Interviewer: The target is an HNH endonuclease signature motif containing protein from an unclassified Streptomyces: MTKGLPMWDDYDRRALERLMAKCVEDEAGCWVWKGSAPGGQNRRTGGAKRYGDISYRGRQVVVHRLAYTLMVDDIPEGLQLDHLCQNTLCVNPGHLEPVTASENIRRAVAARNGGAHG

The starting nanobody, numbered sequentially along its chain, is: QVQLVESGGGSVQAGGSLRLSCAASGRTSRISRMAWFRQAPGKERENVAVIRSYSGRTYYAESVKGRFTISRDNAKNTVYLQMNSLKPEDTAVYYCAAGDGGAYYFIEDALYDYWGQGTQVTVSS

Folding the sequences together gives this model.
């Protein structure tokens, strides 16, 4: 029997390793995704927000959502992940919080009012 | 900021069953996983079972698969370990553990932030 494999399956372990290999930690403690994010700008919102994507089990998935799911748990139904660090390419689960869409909007408005120069 | 209190330990004859409980209190909203560990005299503490808080996905050590079941009652913030077909080799102090945040490997005891005081399980032949 092979020992020392604590993950639920080897695919997820390798997927996490592949994901992390494309991240660079910055001075704020963010794990910044350096992989694919081309048409990854959020076209539906029309904003400058940019999310990474990665192939996982034959599908393109949003990278910070995959990182959270692999390292923490499934994202509760109906919730979004808020980037507490304001860096939408960050995959550090310590910088991600599941929140309702309305709470995410409230936080985004507060962050704009709190010092963003626009 | 999280307190864990185990209960349900005791003595039982081989082939018997016991159910351990672990009540969590405090700031439990960030707990992402809970686990049972055990430590027999003269041995290192080892993982027995793990459950993720939201998905309910479970993991079991090979030595207990098919005999033990970990489960959670979210309304009570309580995790259980149903132990069936007990053997003398299952004699140990059983510890409840909880972790917040992310972890690459969830069976390592260093990756758990909160621990109970332990409850004794003794299985006699």
């Amino acid at each position: 029997m092979t020992k020392g494999l604590p993950m639920w399956d080897d695919y997820d372990r390798r997927a996490l390793e592949r994901l992390m290999a494309k991240c660079v930690e910055d001075e704020a403690g963010c794990w910044v995704w350096k992989g694919s994010a081309p048409g990854g700008q959020n076209r539906r919102t029309g904003g400058a927000k940019r999310y990474g994507d990665i192939s996982y089990r034959g599908r393109q998935v949003v990278v910070h959502r995959l990182a959270y799911t692999l390292m923490v748990d499934d994202i509760p139904e109906g919730l979004q992940l808020d980037h507490l660090c304001q860096n939408t390419l960050c995959v550090n689960p310590g910088h991600l919080e599941p929140v309702t869409a309305s709470e995410n909007i409230r936080r985004a408005v507060a962050a704009r009012n709190g010092g963003a120069h626009g | 900021q999280v307190q864990l209190v185990e209960s349900g330990g005791g003595s039982v004859q081989a082939g018997g069953s016991l159910r351990l409980s672990c009540a969590a209190s405090g700031r439990t909203s960030r707990i992402s996983r809970m686990a049972w560990f055990r430590q027999a005299p003269g041995k290192e503490r080892e993982n027995v079972a793990v459950i993720r808080s939201y998905s309910g996905r479970t993991y079991y050590a090979e030595s207990v698969k098919g005999r033990f079941t970990i489960s959670r009652d979210n309304a009570k913030n309580t995790v259980y370990l149903q132990m069936n077909s007990l053997k003398p080799e299952d004699t140990a102090v059983y510890y409840c553990a909880a972790g917040d945040g992310g972890a690459y490997y969830f069976i390592e005891d260093a990756l758990y932030d909160y621990w109970g005081q332990g409850t004794q399980v003794t299985v006699s032949s």

Designer: All structures and outcomes here are model predictions, not experimental measurements.

Interviewer: What does proline in place of the binder's Phe106, in CDR3, do?

Designer: It is predicted to be helpful and is kept. Both residues rest against the target's Pro6 and Trp8, so the contacts don't explain the gain. Proline may stiffen the loop.

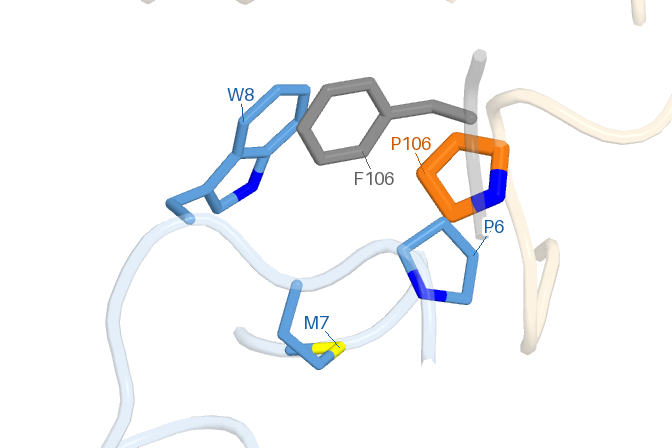
Proline (new, orange) in place of Phe106 (old, gray), with target Pro6, Met7 and Trp8 (blue). These views use one predicted model apiece and draw its polar contacts as dashes; the text follows the consensus of the predictions, so the two can differ.

Interviewer: What about isoleucine in place of Ser32 in CDR1, with serine, isoleucine and phenylalanine in place of CDR2's Tyr54, Thr58 and Tyr59?

Designer: That set is predicted to be very harmful and is dropped. No reliable pose emerges. Losing Tyr54's ring, which lies against target Asp74 and Pro76, may contribute.

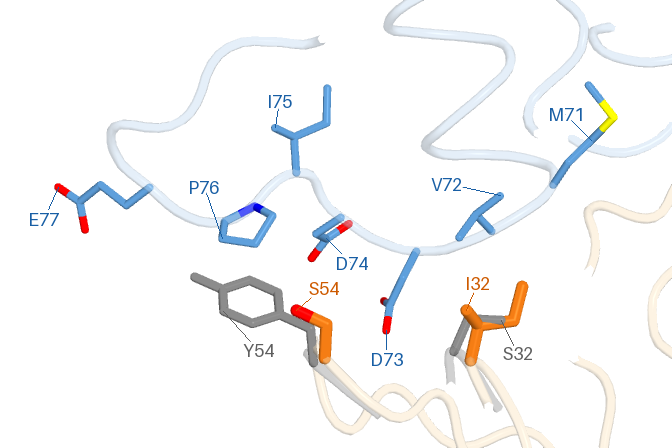
Serine and isoleucine in place of Tyr54 and Ser32, with target Met71 through Glu77.

Interviewer: And methionine in place of Tyr104, in CDR3?

Designer: This mutation is predicted to be helpful, so it stays. Like tyrosine, methionine touches the target's helical Leu16 and Met20; its flexible, nonpolar chain perhaps fits them better.

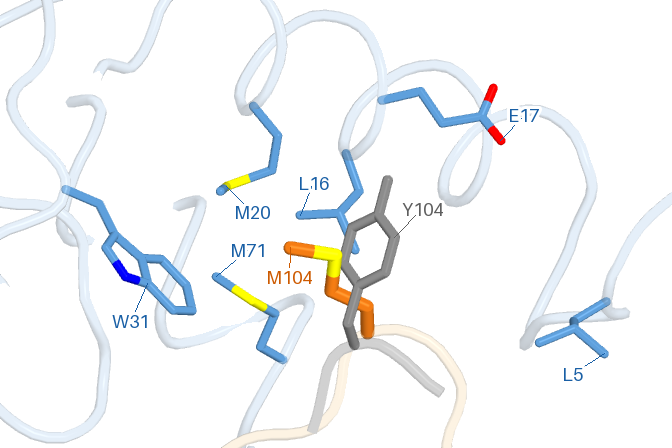
Methionine in place of Tyr104, with target Leu16 and Met20.

Interviewer: How does threonine in place of Ser32 fare?

Designer: It is predicted to be harmless, about level with the best design so far, and isn't kept. Serine grazes target Val72 and Asp73, while threonine, with its extra methyl, settles against Val72.

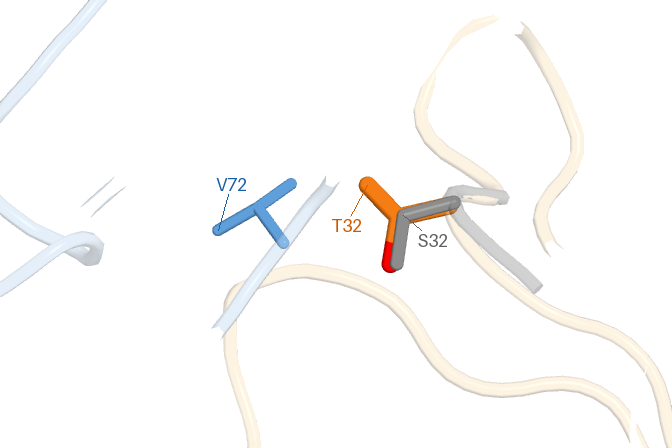
Threonine in place of Ser32, with target Val72.

Interviewer: And lysine in place of Arg57, in CDR2?

Designer: The swap is predicted to be neutral, so arginine remains. Both positive side chains form a salt bridge with target Asp74. Lysine adds packing and a hydrogen bond at target Lys3, while binder Tyr105 loses target Leu5.

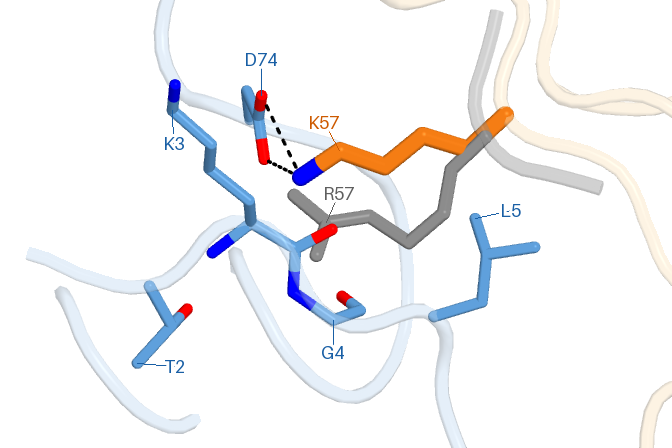
Lysine in place of Arg57, with target Lys3 and Asp74.

Interviewer: Suppose prolines go in place of Ser32 and Tyr54, leucine in place of Met104 and alanine in place of Pro106?

Designer: Together they are predicted to be severely harmful and are discarded. The binder cannot be confidently placed. Tyr54's backbone hydrogen-bonds to target Asp73, and proline lacks an amide hydrogen, which is one possible cause.

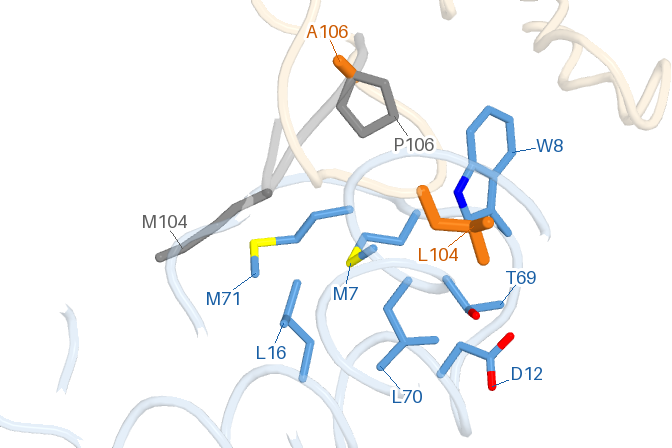
Leucine and alanine in place of Met104 and Pro106, overlaid on the earlier pose, with target Trp8 and Leu16.

Interviewer: What about phenylalanine in place of Ile107, in CDR3?

Designer: It is predicted to be harmful, so isoleucine stays. Isoleucine touches target Pro6, whereas the bulkier ring finds no steady partner. The pose shifts, and binder Tyr105 leaves target Leu5.

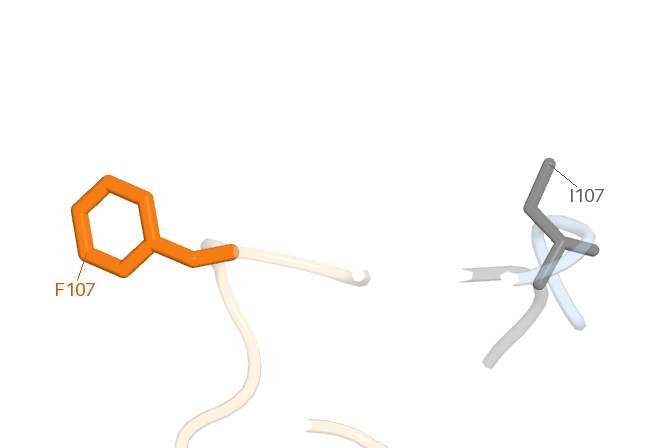
Phenylalanine in place of Ile107, with the old binder overlaid on the new pose and no target residue nearby.

Interviewer: And in CDR2, tyrosine in place of Arg52 with arginine in place of Tyr59?

Designer: The pair is predicted to be very harmful and is dropped. No dependable pose remains. Beforehand, Tyr59 touches target Pro6, and Arg52 hydrogen-bonds to the backbone of target Leu70 and Val72, a role tyrosine probably cannot copy.

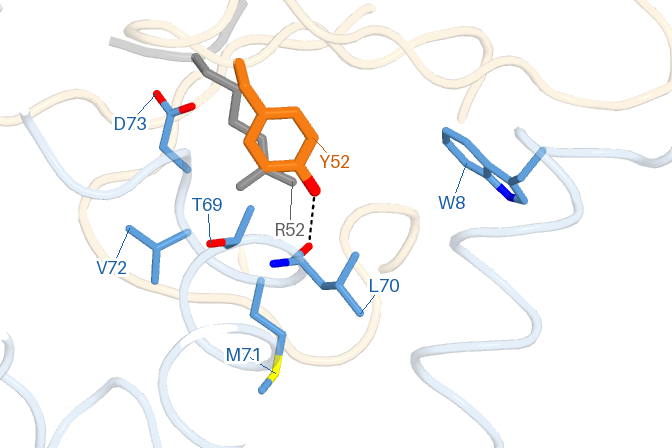
Tyrosine in place of Arg52, with target Trp8, Leu70 and Val72.

Interviewer: This round puts glycine, serine and phenylalanine in place of CDR2's Val50, Thr58 and Tyr59, and asparagine in place of CDR3's Gly101. What happens?

Designer: It is predicted to be highly harmful, and nothing is kept. Phe59 meets target Met7 and Asn101 meets target Val72, but the binder shifts. Its Ala103 loses a backbone hydrogen bond with target Met71, and its Met104 leaves target Leu16 and Met20, losses that likely outweigh the new contacts.

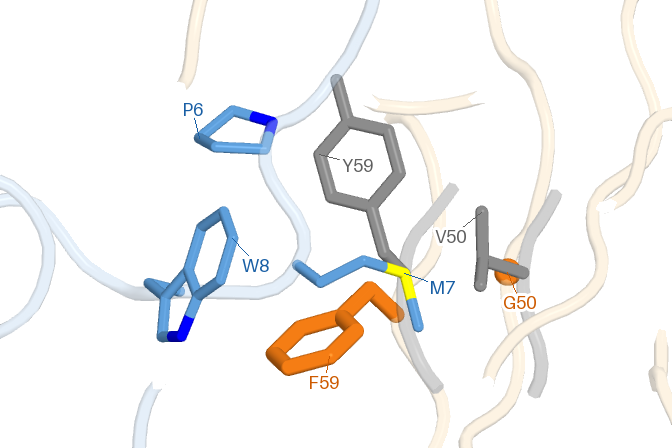
Phenylalanine and glycine in place of Tyr59 and Val50, with target Pro6, Met7 and Trp8.

Interviewer: How about arginine in place of Tyr54 and tyrosine in place of Met104?

Designer: That pairing is predicted to be very harmful and is set aside. Arg54 lacks tyrosine's hydrogen bond to the backbone of target Glu77. Tyr104 trades target Leu16 for Trp31 and Met71, reversing an earlier helpful mutation. Either could contribute.

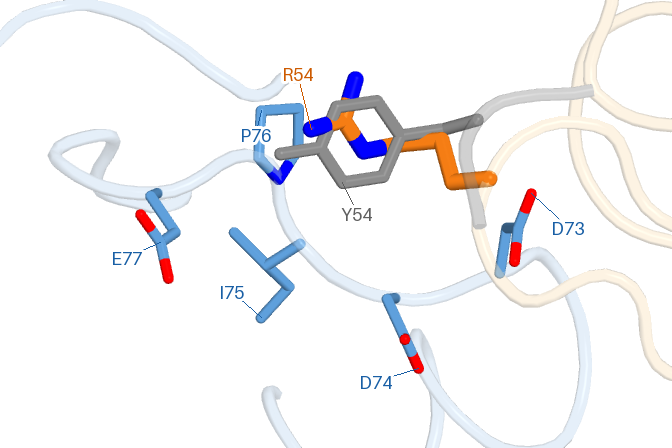
Arginine in place of Tyr54, with target Asp73 through Glu77.

Interviewer: And lysine in place of Arg57, with proline, aspartate and glutamate in place of CDR3's Gly102, Ile107 and Leu111?

Designer: The combination is predicted to be helpful and becomes the best design so far. Pro102 rests on target Met71 and Pro93, which glycine only brushes, and Asp107 forms a salt bridge with target Arg13. Lys57 keeps target Asp74, while Glu111 has no steady partner. The gains may offset Tyr54 losing its bond to target Glu77 and Tyr105 losing target Leu5, but no single mutation can be credited.

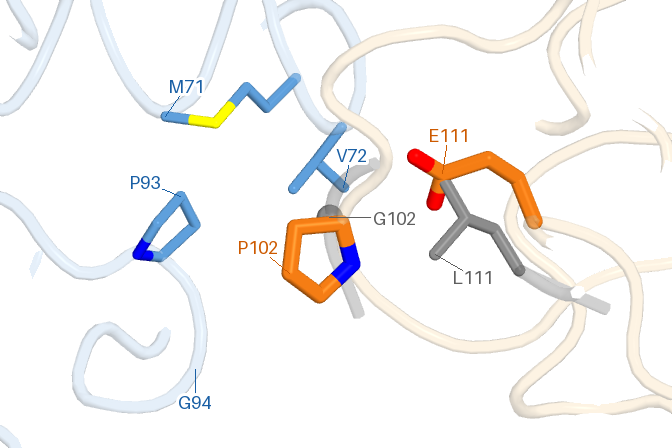
Proline and glutamate in place of Gly102 and Leu111, with target Met71 and Pro93.

Interviewer: What about tryptophan, tyrosine, phenylalanine and arginine in place of Val50, Arg52, Tyr59 and Tyr105, respectively?

Designer: These are predicted to be very harmful together and are dropped. The pose moves, and Tyr52 lacks arginine's hydrogen bonds to the backbone of target Thr69 and Leu70. Phe59, without a hydroxyl, loses the hydrogen bond to target Trp8. Position 105 leaves target Arg13, possibly through charge repulsion.

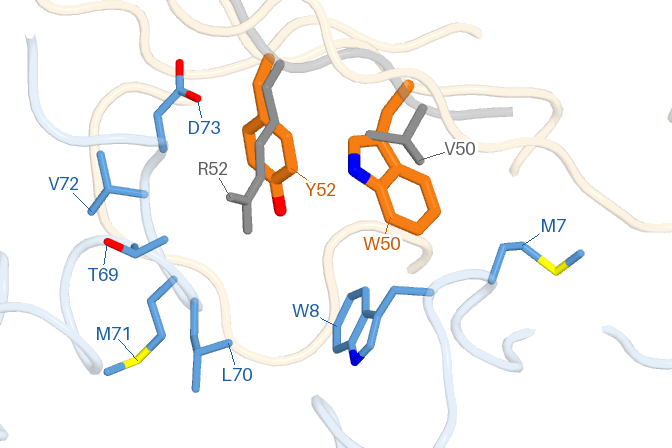
Tyrosine and tryptophan in place of Arg52 and Val50, with target Met7, Thr69 and Leu70.

Interviewer: And threonine in place of Ser32, with tyrosine in place of Pro102?

Designer: This pair is predicted to be helpful and carries forward. Thr32 meets target Val72, and Tyr102 adds target Trp31 to Met71 and Pro93. As the pose adjusts, binder Met104 also reaches Trp31, and Tyr54 regains its bond to target Glu77. Since threonine alone is neutral earlier, the broad aromatic ring is the likelier contributor.

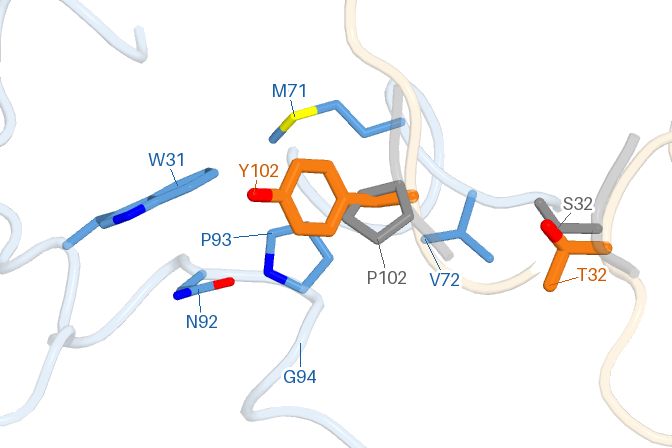
Tyrosine and threonine in place of Pro102 and Ser32, with target Trp31, Met71, Val72 and Pro93.

Interviewer: What does methionine in place of Thr58 do?

Designer: It is predicted to be harmless, without gain, and isn't adopted. Threonine only skims target Trp8, and methionine makes no lasting contact.

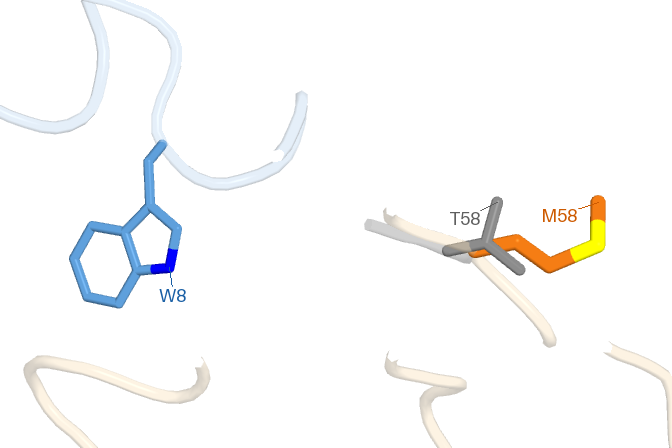
Methionine in place of Thr58, with target Trp8.

Interviewer: And histidine in place of Arg52?

Designer: That alone is predicted to be severely harmful, so arginine stays. Arginine hydrogen-bonds to the backbone of target Thr69, Leu70 and Val72; with histidine, no credible pose appears. Shorter and mostly uncharged, histidine probably cannot span the carbonyls at this helix end.

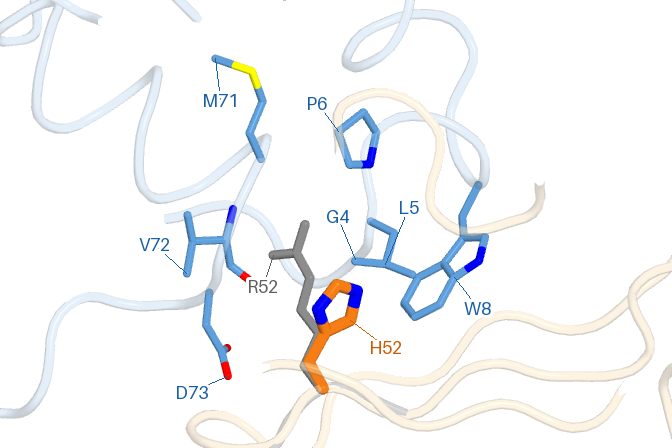
Histidine in place of Arg52, overlaid on the earlier pose, with target Trp8, Val72 and Asp73.

Interviewer: What about tyrosine, tryptophan, alanine and arginine in place of CDR2's Ser53, Tyr54, Ser55 and Lys57?

Designer: The group is predicted to be very harmful and is discarded. The binder's backbone still bonds to target Asp73, but Ala55 loses serine's side-chain bond there, and Trp54 loses the bond to target Glu77. The missing hydroxyls may be responsible.

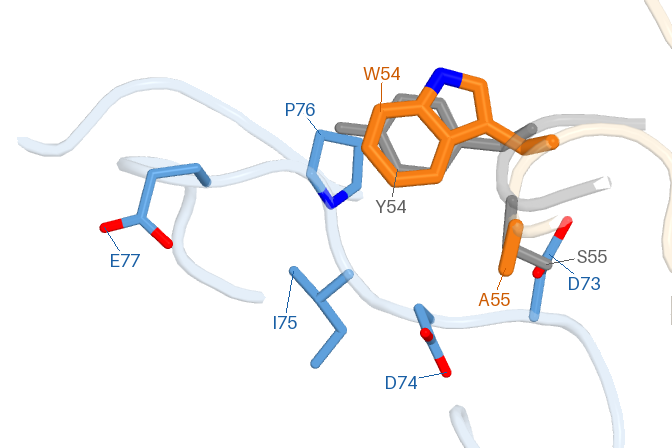
Tryptophan and alanine in place of Tyr54 and Ser55, with target Asp73 through Glu77.

Interviewer: And glutamate in place of Val50?

Designer: It is predicted to be harmful, so valine remains. Valine brushes target Trp8 and glutamate brushes Met7, but the pose shifts and binder Arg52 loses its bond to target Thr69. A charge may sit poorly beside these nonpolar residues.

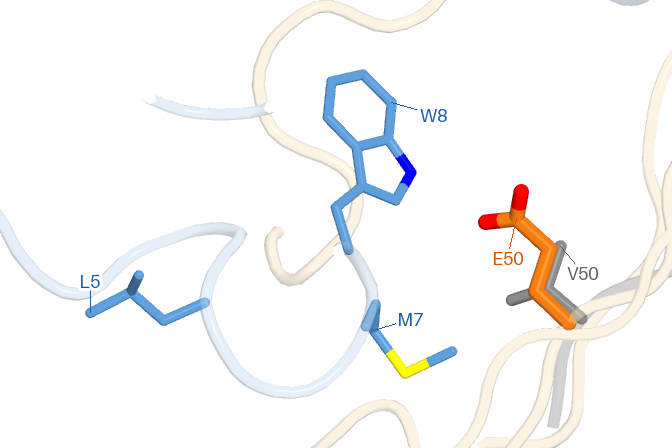
Glutamate in place of Val50, with target Leu5, Met7 and Trp8.

Interviewer: Which design is best overall?

Designer: The one carrying Thr32, Lys57, Tyr102, Met104, Pro106, Asp107 and Glu111. It is predicted to be far better than the start, with a confidently modelled interface: QVQLVESGGGSVQAGGSLRLSCAASGRTSRITRMAWFRQAPGKERENVAVIRSYSGKTYYAESVKGRFTISRDNAKNTVYLQMNSLKPEDTAVYYCAAGDGYAMYPDEDAEYDYWGQGTQVTVSS

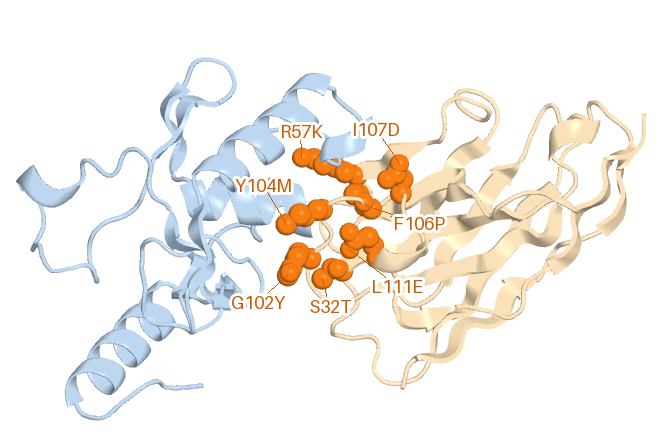
The final complex, with the target pale blue, the binder pale orange and mutated side chains as orange spheres.

Interviewer: So what does this target want from a binder?

Designer: The predictions favor a polar CDR2: arginine at 52 for the target backbone at Thr69, Leu70 and Val72, tyrosine at 54 and serine at 55 along the target's Asp73 to Glu77 loop, and a positive charge at 57 facing its Asp74. Support is clearest for Arg52, since 54 and 55 change only alongside other mutations.

In CDR3, they favor tyrosine at 102 and methionine at 104 covering the target's nonpolar Leu16, Met20, Trp31, Met71 and Pro93, with Ala103's backbone bonded to target Met71 and proline at 106 against target Met7. They disfavor replacing Arg52, putting glutamate at 50 or phenylalanine at 107, and combinations that remove Tyr54 or pull Met104 off its patch.